# A nanobody against holo-[acyl-carrier-protein] synthase

A phenylalanine flanked by glutamines and leucines marks this helical site on holo-[acyl-carrier-protein] synthase from a Marinimicrobia bacterium. The binder is a 126-residue nanobody. All effects on binding described here come from structure prediction, and neither structures nor outcomes have been measured.

Target: MTSNFFIGTDIVQVERIQLLLDKQKDQFINRIFTINESSYCLSKANPAIHFAGRFAAKESIKKALYSANQIQSLEFNKIEILSMDNGAPYIKAIEGISFKELKISISHESNYAIAMAMVLL

Starting nanobody: QVQLVESGGGLVQAGGSLRLSCAASGNIGDLGTVGWYRQTPGSQRELVATIDRIDGKIAGNTNYVDSVKGRFTISGDNAKNTVYLQMSSLKPEDTAVYYCNLEDINVDDLTIRDYWGQGTQVTVSS

Predicted structure:
Amino acid sequence: MTSNFFIGTDIVQVERIQLLLDKQKDQFINRIFTINESSYCLSKANPAIHFAGRFAAKESIKKALYSANQIQSLEFNKIEILSMDNGAPYIKAIEGISFKELKISISHESNYAIAMAMVLL
Amino acid sequence: QVQLVESGGGLVQAGGSLRLSCAASGNIGDLGTVGWYRQTPGSQRELVATIDRIDGKIAGNTNYVDSVKGRFTISGDNAKNTVYLQMSSLKPEDTAVYYCNLEDINVDDLTIRDYWGQGTQVTVSS
Repeated sequence: MTSNFFIGTDIVQVERIQLLLDKQKDQFINRIFTINESSYCLSKANPAIHFAGRFAAKESIKKALYSANQIQSLEFNKIEILSMDNGAPYIKAIEGISFKELKISISHESNYAIAMAMVLL
Repeated sequence: QVQLVESGGGLVQAGGSLRLSCAASGNIGDLGTVGWYRQTPGSQRELVATIDRIDGKIAGNTNYVDSVKGRFTISGDNAKNTVYLQMSSLKPEDTAVYYCNLEDINVDDLTIRDYWGQGTQVTVSS
């Protein structure tokens, strides 16, 4: 074994997020996001873009952890995406999961959000 | 797949009542709505009434089109996975084919699917 890091990526249509916010807002938000995340996203001019970014980041994290054979399943709301003062995203520890480093990056525009996660064991 | 079986339609005099039933079966998710739409020839289906599905159960908020408020009531029986539309004070303009609809929302993969019954005719004579 020459390396012990794993990568996950994901792309999310903002329109799909907007549709769920329109149809089943509270159930969608509470299933997928923490209170801190939803407060952050709802404070933005277009909340759907920011929800899409966090969704993509959580999917990327799950894919990276799955590739690292660390999980069989992981609930979305057990992953919390926070922002540093400079706006860069990071995560808190994930309950029951041990890693040396986990880094994420999020990018979005009006129609799509994309994220990448890298986990080092 | 989801299957929906409607019953309870028929012919009724104006001012009368009918109760529609829709029994749902199959791989149904835990979030969305279930309810009724209606359609007359040459028109699009229009919403009549829906009730939320939360955590796999028929529960939560109801939504009605204005023309039926106070006359129609939607309810559910979770033991039978069945939704009912109690229709009272029926008018000739309520004549339509009534379709059961189940909207299945999967928040884990951001998909929404609609399932429809075959429809049941309701005819209100003047």

Numbering runs sequentially along each chain, without an antibody scheme. Mutations are always in the nanobody, and each mutant is compared with the parent, the best design so far.

## The three CDR loops

I112L, in CDR3, comes out behind in the prediction. Leucine only moves a branch of the side chain, but neither parent nor mutant is placed reliably on the target, so contacts offer no explanation.

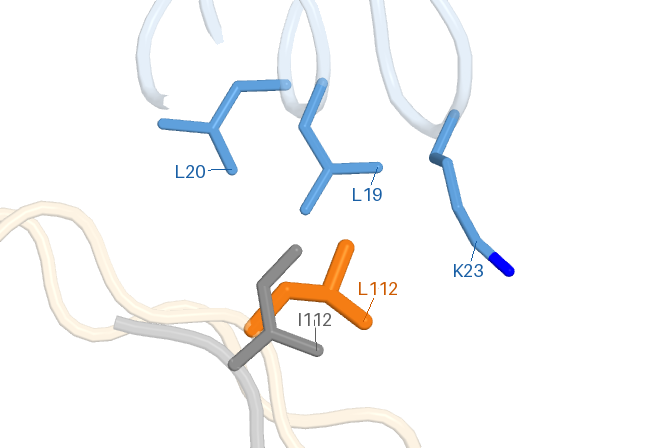
I112L near target Leu19, Leu20 and Lys23, with the old side chain gray, the new one orange and target residues blue. Each close-up shows one of several predicted models, with close polar atoms joined by dashes; the text follows the consensus of the predictions, so the two can differ.

I105S, also in CDR3, is predicted to bind more weakly. A hydrophobic side chain gives way to a small hydroxyl-bearing one, and the docking stays uncertain.

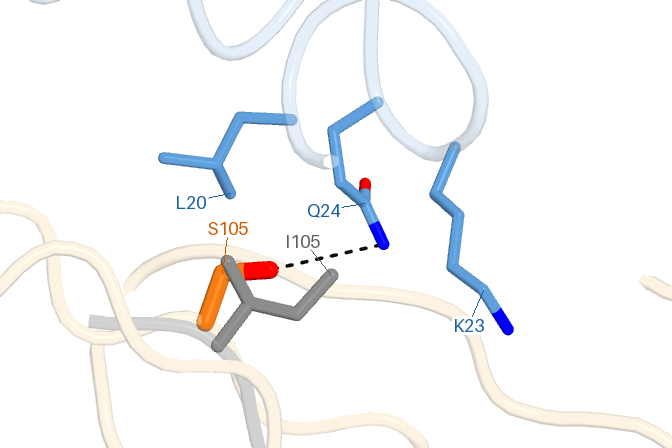
I105S with target Leu20, Lys23 and Gln24.

In CDR1, L31Y is predicted to be damaging. The larger aromatic side chain brings no dependable binding mode to interpret.

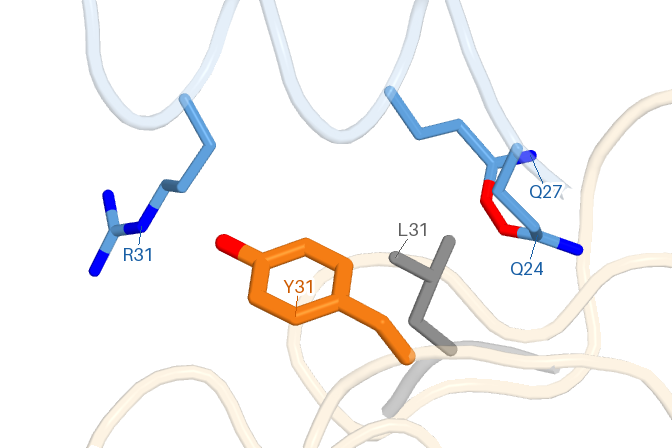
L31Y with target Gln24, Gln27 and Arg31.

I54V, in CDR2, comes out level in the prediction. Trimming one carbon leaves the placement unresolved, and the mutation is not kept.

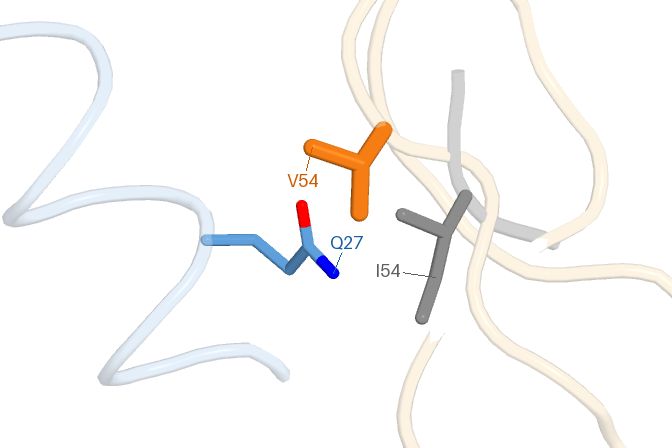
I54V with target Gln27.

L31S falls behind in the prediction, again without a trustworthy docking. Leucine thus fares better here than either a larger or a smaller, more polar replacement.

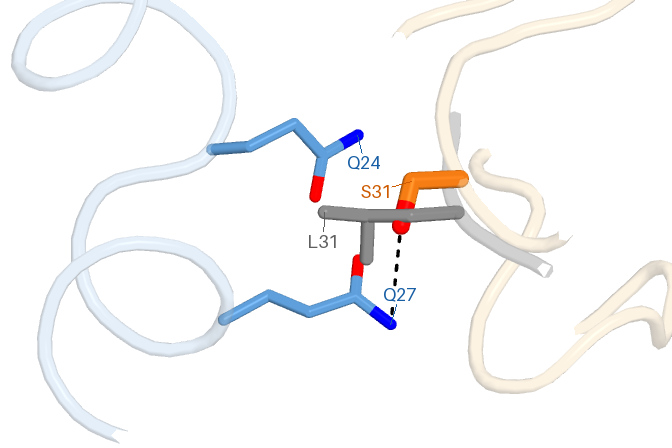
L31S with target Gln24 and Gln27.

G32R/E103D/D108K is predicted to bind more weakly. It makes CDR1 and CDR3 more positive and shortens an acid, but no reliable contacts show which change matters. The starting design remains the parent.

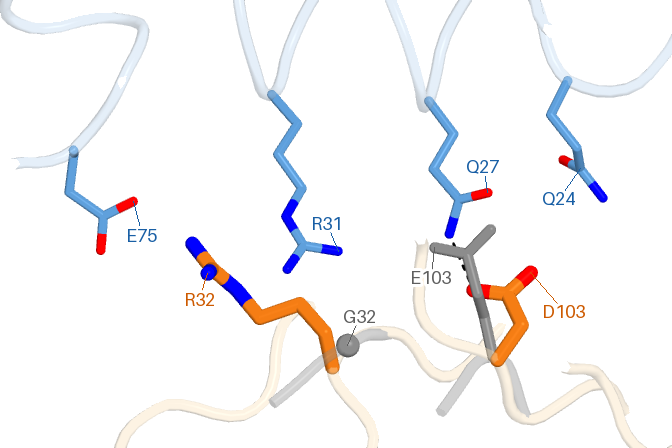
G32R and E103D, with the old binder laid onto the new pose, near target Gln24, Gln27, Arg31 and Glu75.

## CDR3 and the helix from Leu19 to Gln24

E103L comes out ahead in the prediction and becomes the parent. The previously unplaced nanobody now has a defined position, with its Leu103 against target Gln24. An uncharged, nonpolar side chain is probably easier to bury here than a carboxylate, which must shed bound water.

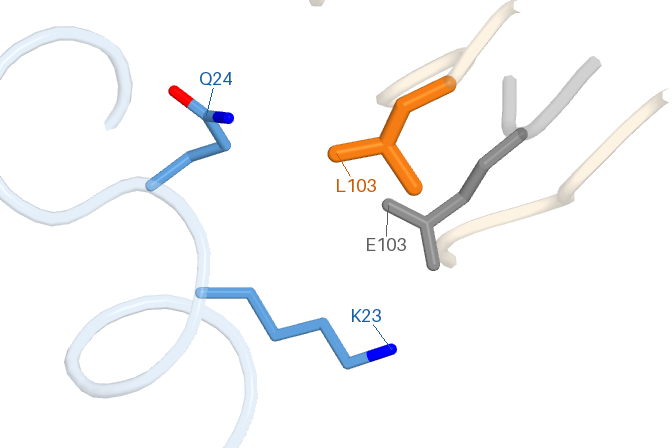
E103L with target Lys23 and Gln24.

G29D/D108E/I112L is predicted to be advantageous, and all three mutations carry forward. Position 29 in CDR1 makes no lasting contact before or after. Binder Asp108 grazes target Glu59 and Phe76, whereas Glu108 lies near Glu59, a normally unfavorable pairing of like charges. Leu112 covers target Leu19, Leu20 and Lys23, as isoleucine does. These contacts do not explain the gain, and I112L alone fares worse in the starting design.

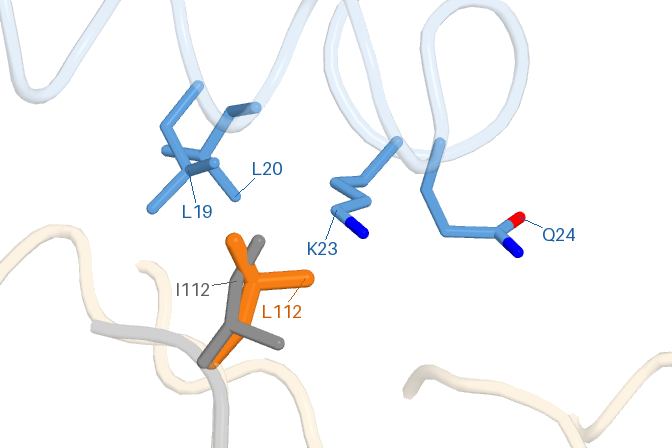
I112L with target Leu19, Leu20, Lys23 and Gln24.

## Around Gln27 and Arg31

L31N/T33N/R53Y/E108L lands far behind in the prediction. In the parent, Leu31 rests on target Arg31, Thr33 brushes Gln24 and Gln27, Arg53 skims Gln27, and Glu108 sits near Glu59. The mutant no longer docks convincingly, despite removing that like-charge pair. Losing Leu31 may contribute, in line with the earlier tyrosine and serine mutants, but the four changes cannot be separated.

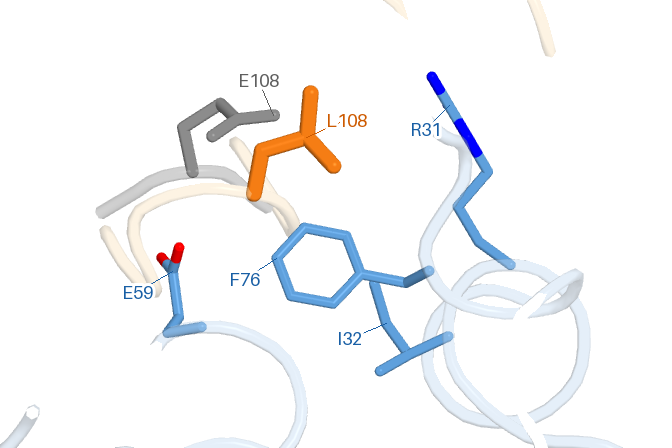
E108L with target Arg31, Ile32, Glu59 and Phe76.

T33A, in CDR1, is predicted to be tolerated, with no clear change. Threonine lightly touches target Gln24 and Gln27, while alanine reaches only Gln24, suggesting that the hydroxyl contributes little in this parent. Thr33 stays.

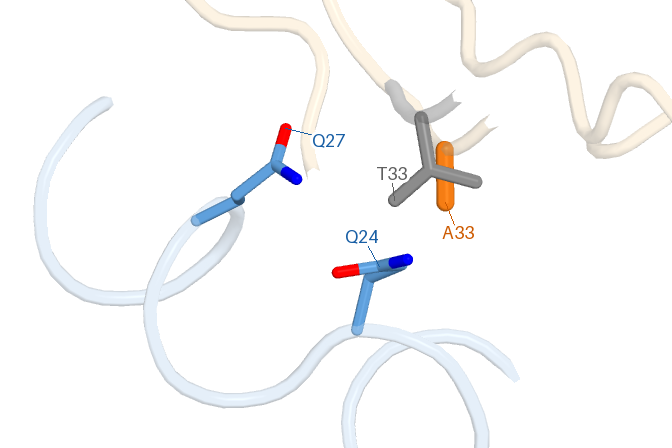
T33A with target Gln24 and Gln27.

With D55Q, the nanobody is predicted to bind more weakly. Asp55 in CDR2 forms a salt bridge with target Arg31, whereas neutral glutamine finds no stable partner. The negative charge appears to matter, and aspartate is retained.

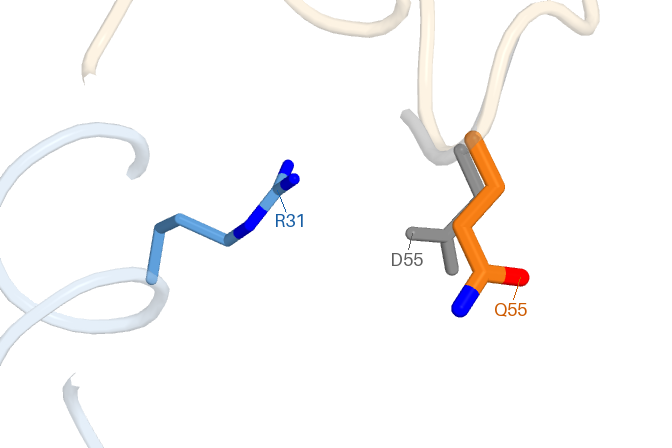
D55Q with target Arg31.

## The surface around Leu20, Lys23 and Phe28

I105W comes out far ahead in the prediction and is adopted. Isoleucine meets only target Gln24, while tryptophan spreads across Leu20, Gln24, Gln27 and Phe28 and hydrogen-bonds to Gln24. Its broad ring and polar NH seem well suited to this mix of hydrocarbon and amide groups, which serine would be too small to cover.

Elsewhere, binder Thr33 gains a hydrogen bond to target Gln24, Val107 settles against Phe76, and Asp114 forms a salt bridge with Lys23. Binder Glu108 is no longer close to target Glu59, while Asp30 loses its salt bridge to Arg31 and Leu110 leaves Arg16.

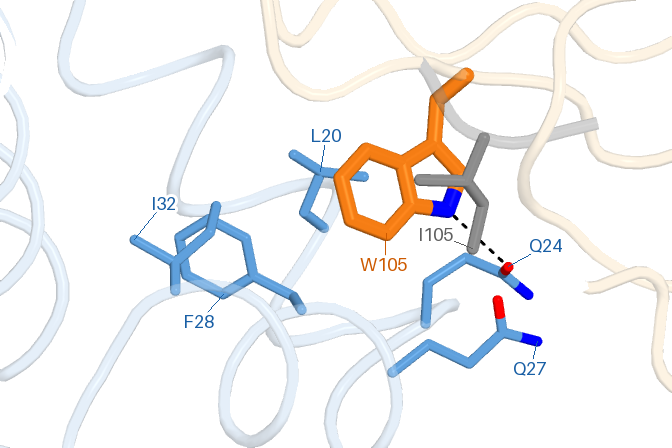
I105W with target Leu20, Gln24, Gln27, Phe28 and Ile32.

L110F, further along CDR3, is predicted to be severely damaging. Leucine nestles among target Leu20, Phe28 and Phe55, but with phenylalanine the complex loses its defined arrangement. The rigid ring is probably too bulky for this space, and Leu110 stays.

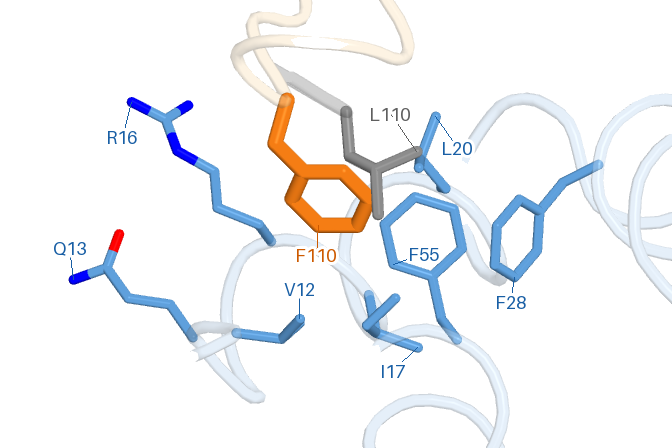
L110F with target residues including Arg16, Ile17, Leu20, Phe28 and Phe55.

D30E/I58W/T111D/D114E is predicted to bind more tightly and becomes the parent. Positions 30 and 58 have no persistent target partner in either design, and position 111 only grazes target Arg16 in both. Glu114 keeps the salt bridge to target Lys23 with a longer side chain. Binder Thr33 gains a hydrogen bond to target Gln27, Asp52 now lies against Gln27, and Leu103 reaches Lys23. The benefit may come from this closer fit, though no single mutation can be credited.

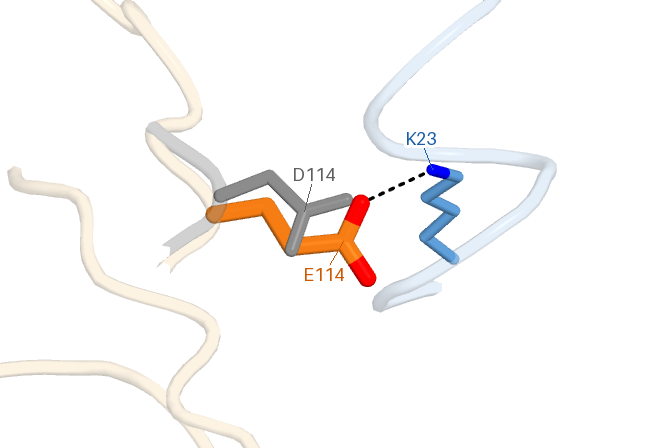
D114E with target Lys23.

The prediction puts W105M far behind. Methionine still contacts target Leu20, Gln24, Gln27 and Phe28, but lacks the hydrogen bond to Gln24. Binder Leu103 and Glu114 lose their hold on target Lys23, and Val107 leaves Phe76. New contacts from binder Glu30 to target Arg31 and from Leu110 to Arg16 do not compensate. Tryptophan is kept, and its rigid ring and hydrogen bond plausibly position the rest of CDR3.

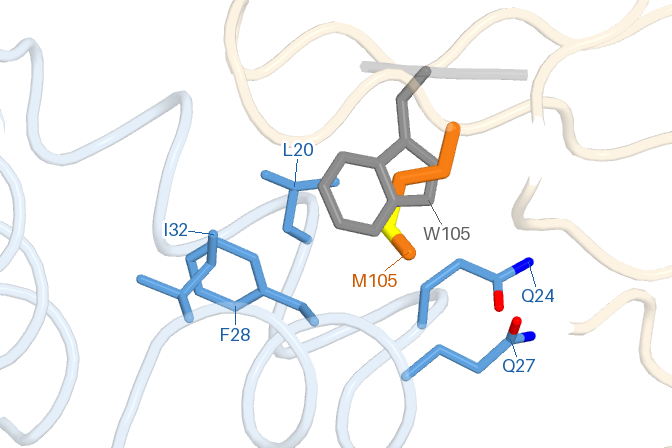
W105M with target Leu20, Gln24, Gln27, Phe28 and Ile32.

D55S/L103F/D111N/L112F is predicted to bind much more weakly and is dropped. Ser55 loses the salt bridge to target Arg31. Phe103 adds target Leu20 to Lys23 and Gln24, and Asn111 turns a glancing contact with Arg16 into a hydrogen bond. Phe112 keeps target Leu19 and Leu20 but trades Lys23 and Gln24 for Arg16.

Binder Glu30 and Glu108 gain salt bridges to target Arg31 and Lys62, respectively, and Leu110 meets Arg16. Meanwhile, binder Thr33 and Asp52 lose their interactions with target Gln27. Given D55Q, losing Asp55 probably contributes to the setback, but the share of each mutation is unknown.

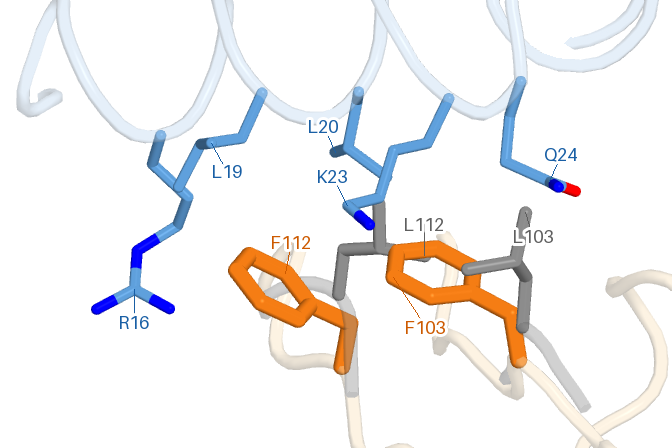
L112F and L103F with target Arg16, Leu19, Leu20, Lys23 and Gln24.

## The whole interface

The best design carries G29D/D30E/I58W/E103L/I105W/D108E/T111D/I112L/D114E. It comes out far ahead of the start in the prediction, with a confidently modelled interface.

Final nanobody: QVQLVESGGGLVQAGGSLRLSCAASGNIDELGTVGWYRQTPGSQRELVATIDRIDGKWAGNTNYVDSVKGRFTISGDNAKNTVYLQMSSLKPEDTAVYYCNLLDWNVEDLDLREYWGQGTQVTVSS

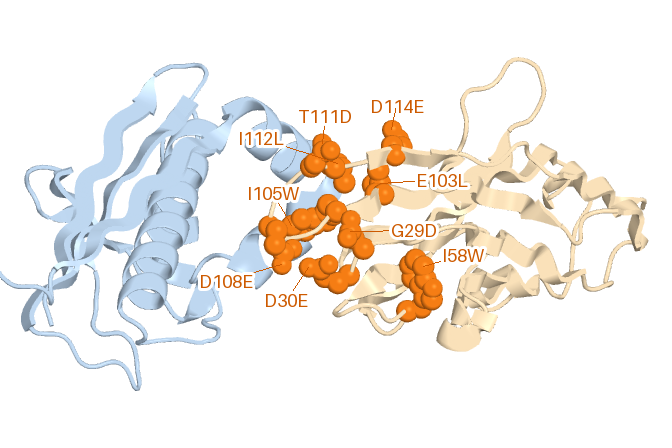
The final complex, with the target pale blue, the binder pale orange and side chains that differ from the start as orange spheres.

The predictions favor a hydrophobic CDR3 core built around Trp105, which covers target Leu20 and Phe28 and hydrogen-bonds to Gln24. Aliphatic side chains complete it: binder Leu103 against target Lys23 and Gln24, Val107 against Ile32 and Phe76, Leu110 among Leu20, Phe28 and Phe55, and Leu112 along the helix from Leu19 to Gln24.

Around that core, they favor acids at binder positions 55 and 114, facing target Arg31 and Lys23, and leucine at 31, also against Arg31. Binder Thr33 hydrogen-bonds to target Gln24 and Gln27, while the backbones of Gly32 and Asp109 engage Gln27 and Arg16.

The predictions argue against an acid at 103, a smaller side chain at 105, phenylalanine at 110, a neutral residue at 55, and tyrosine or serine at 31. Extra salt bridges at the edge do not rescue mutants that disturb these anchors.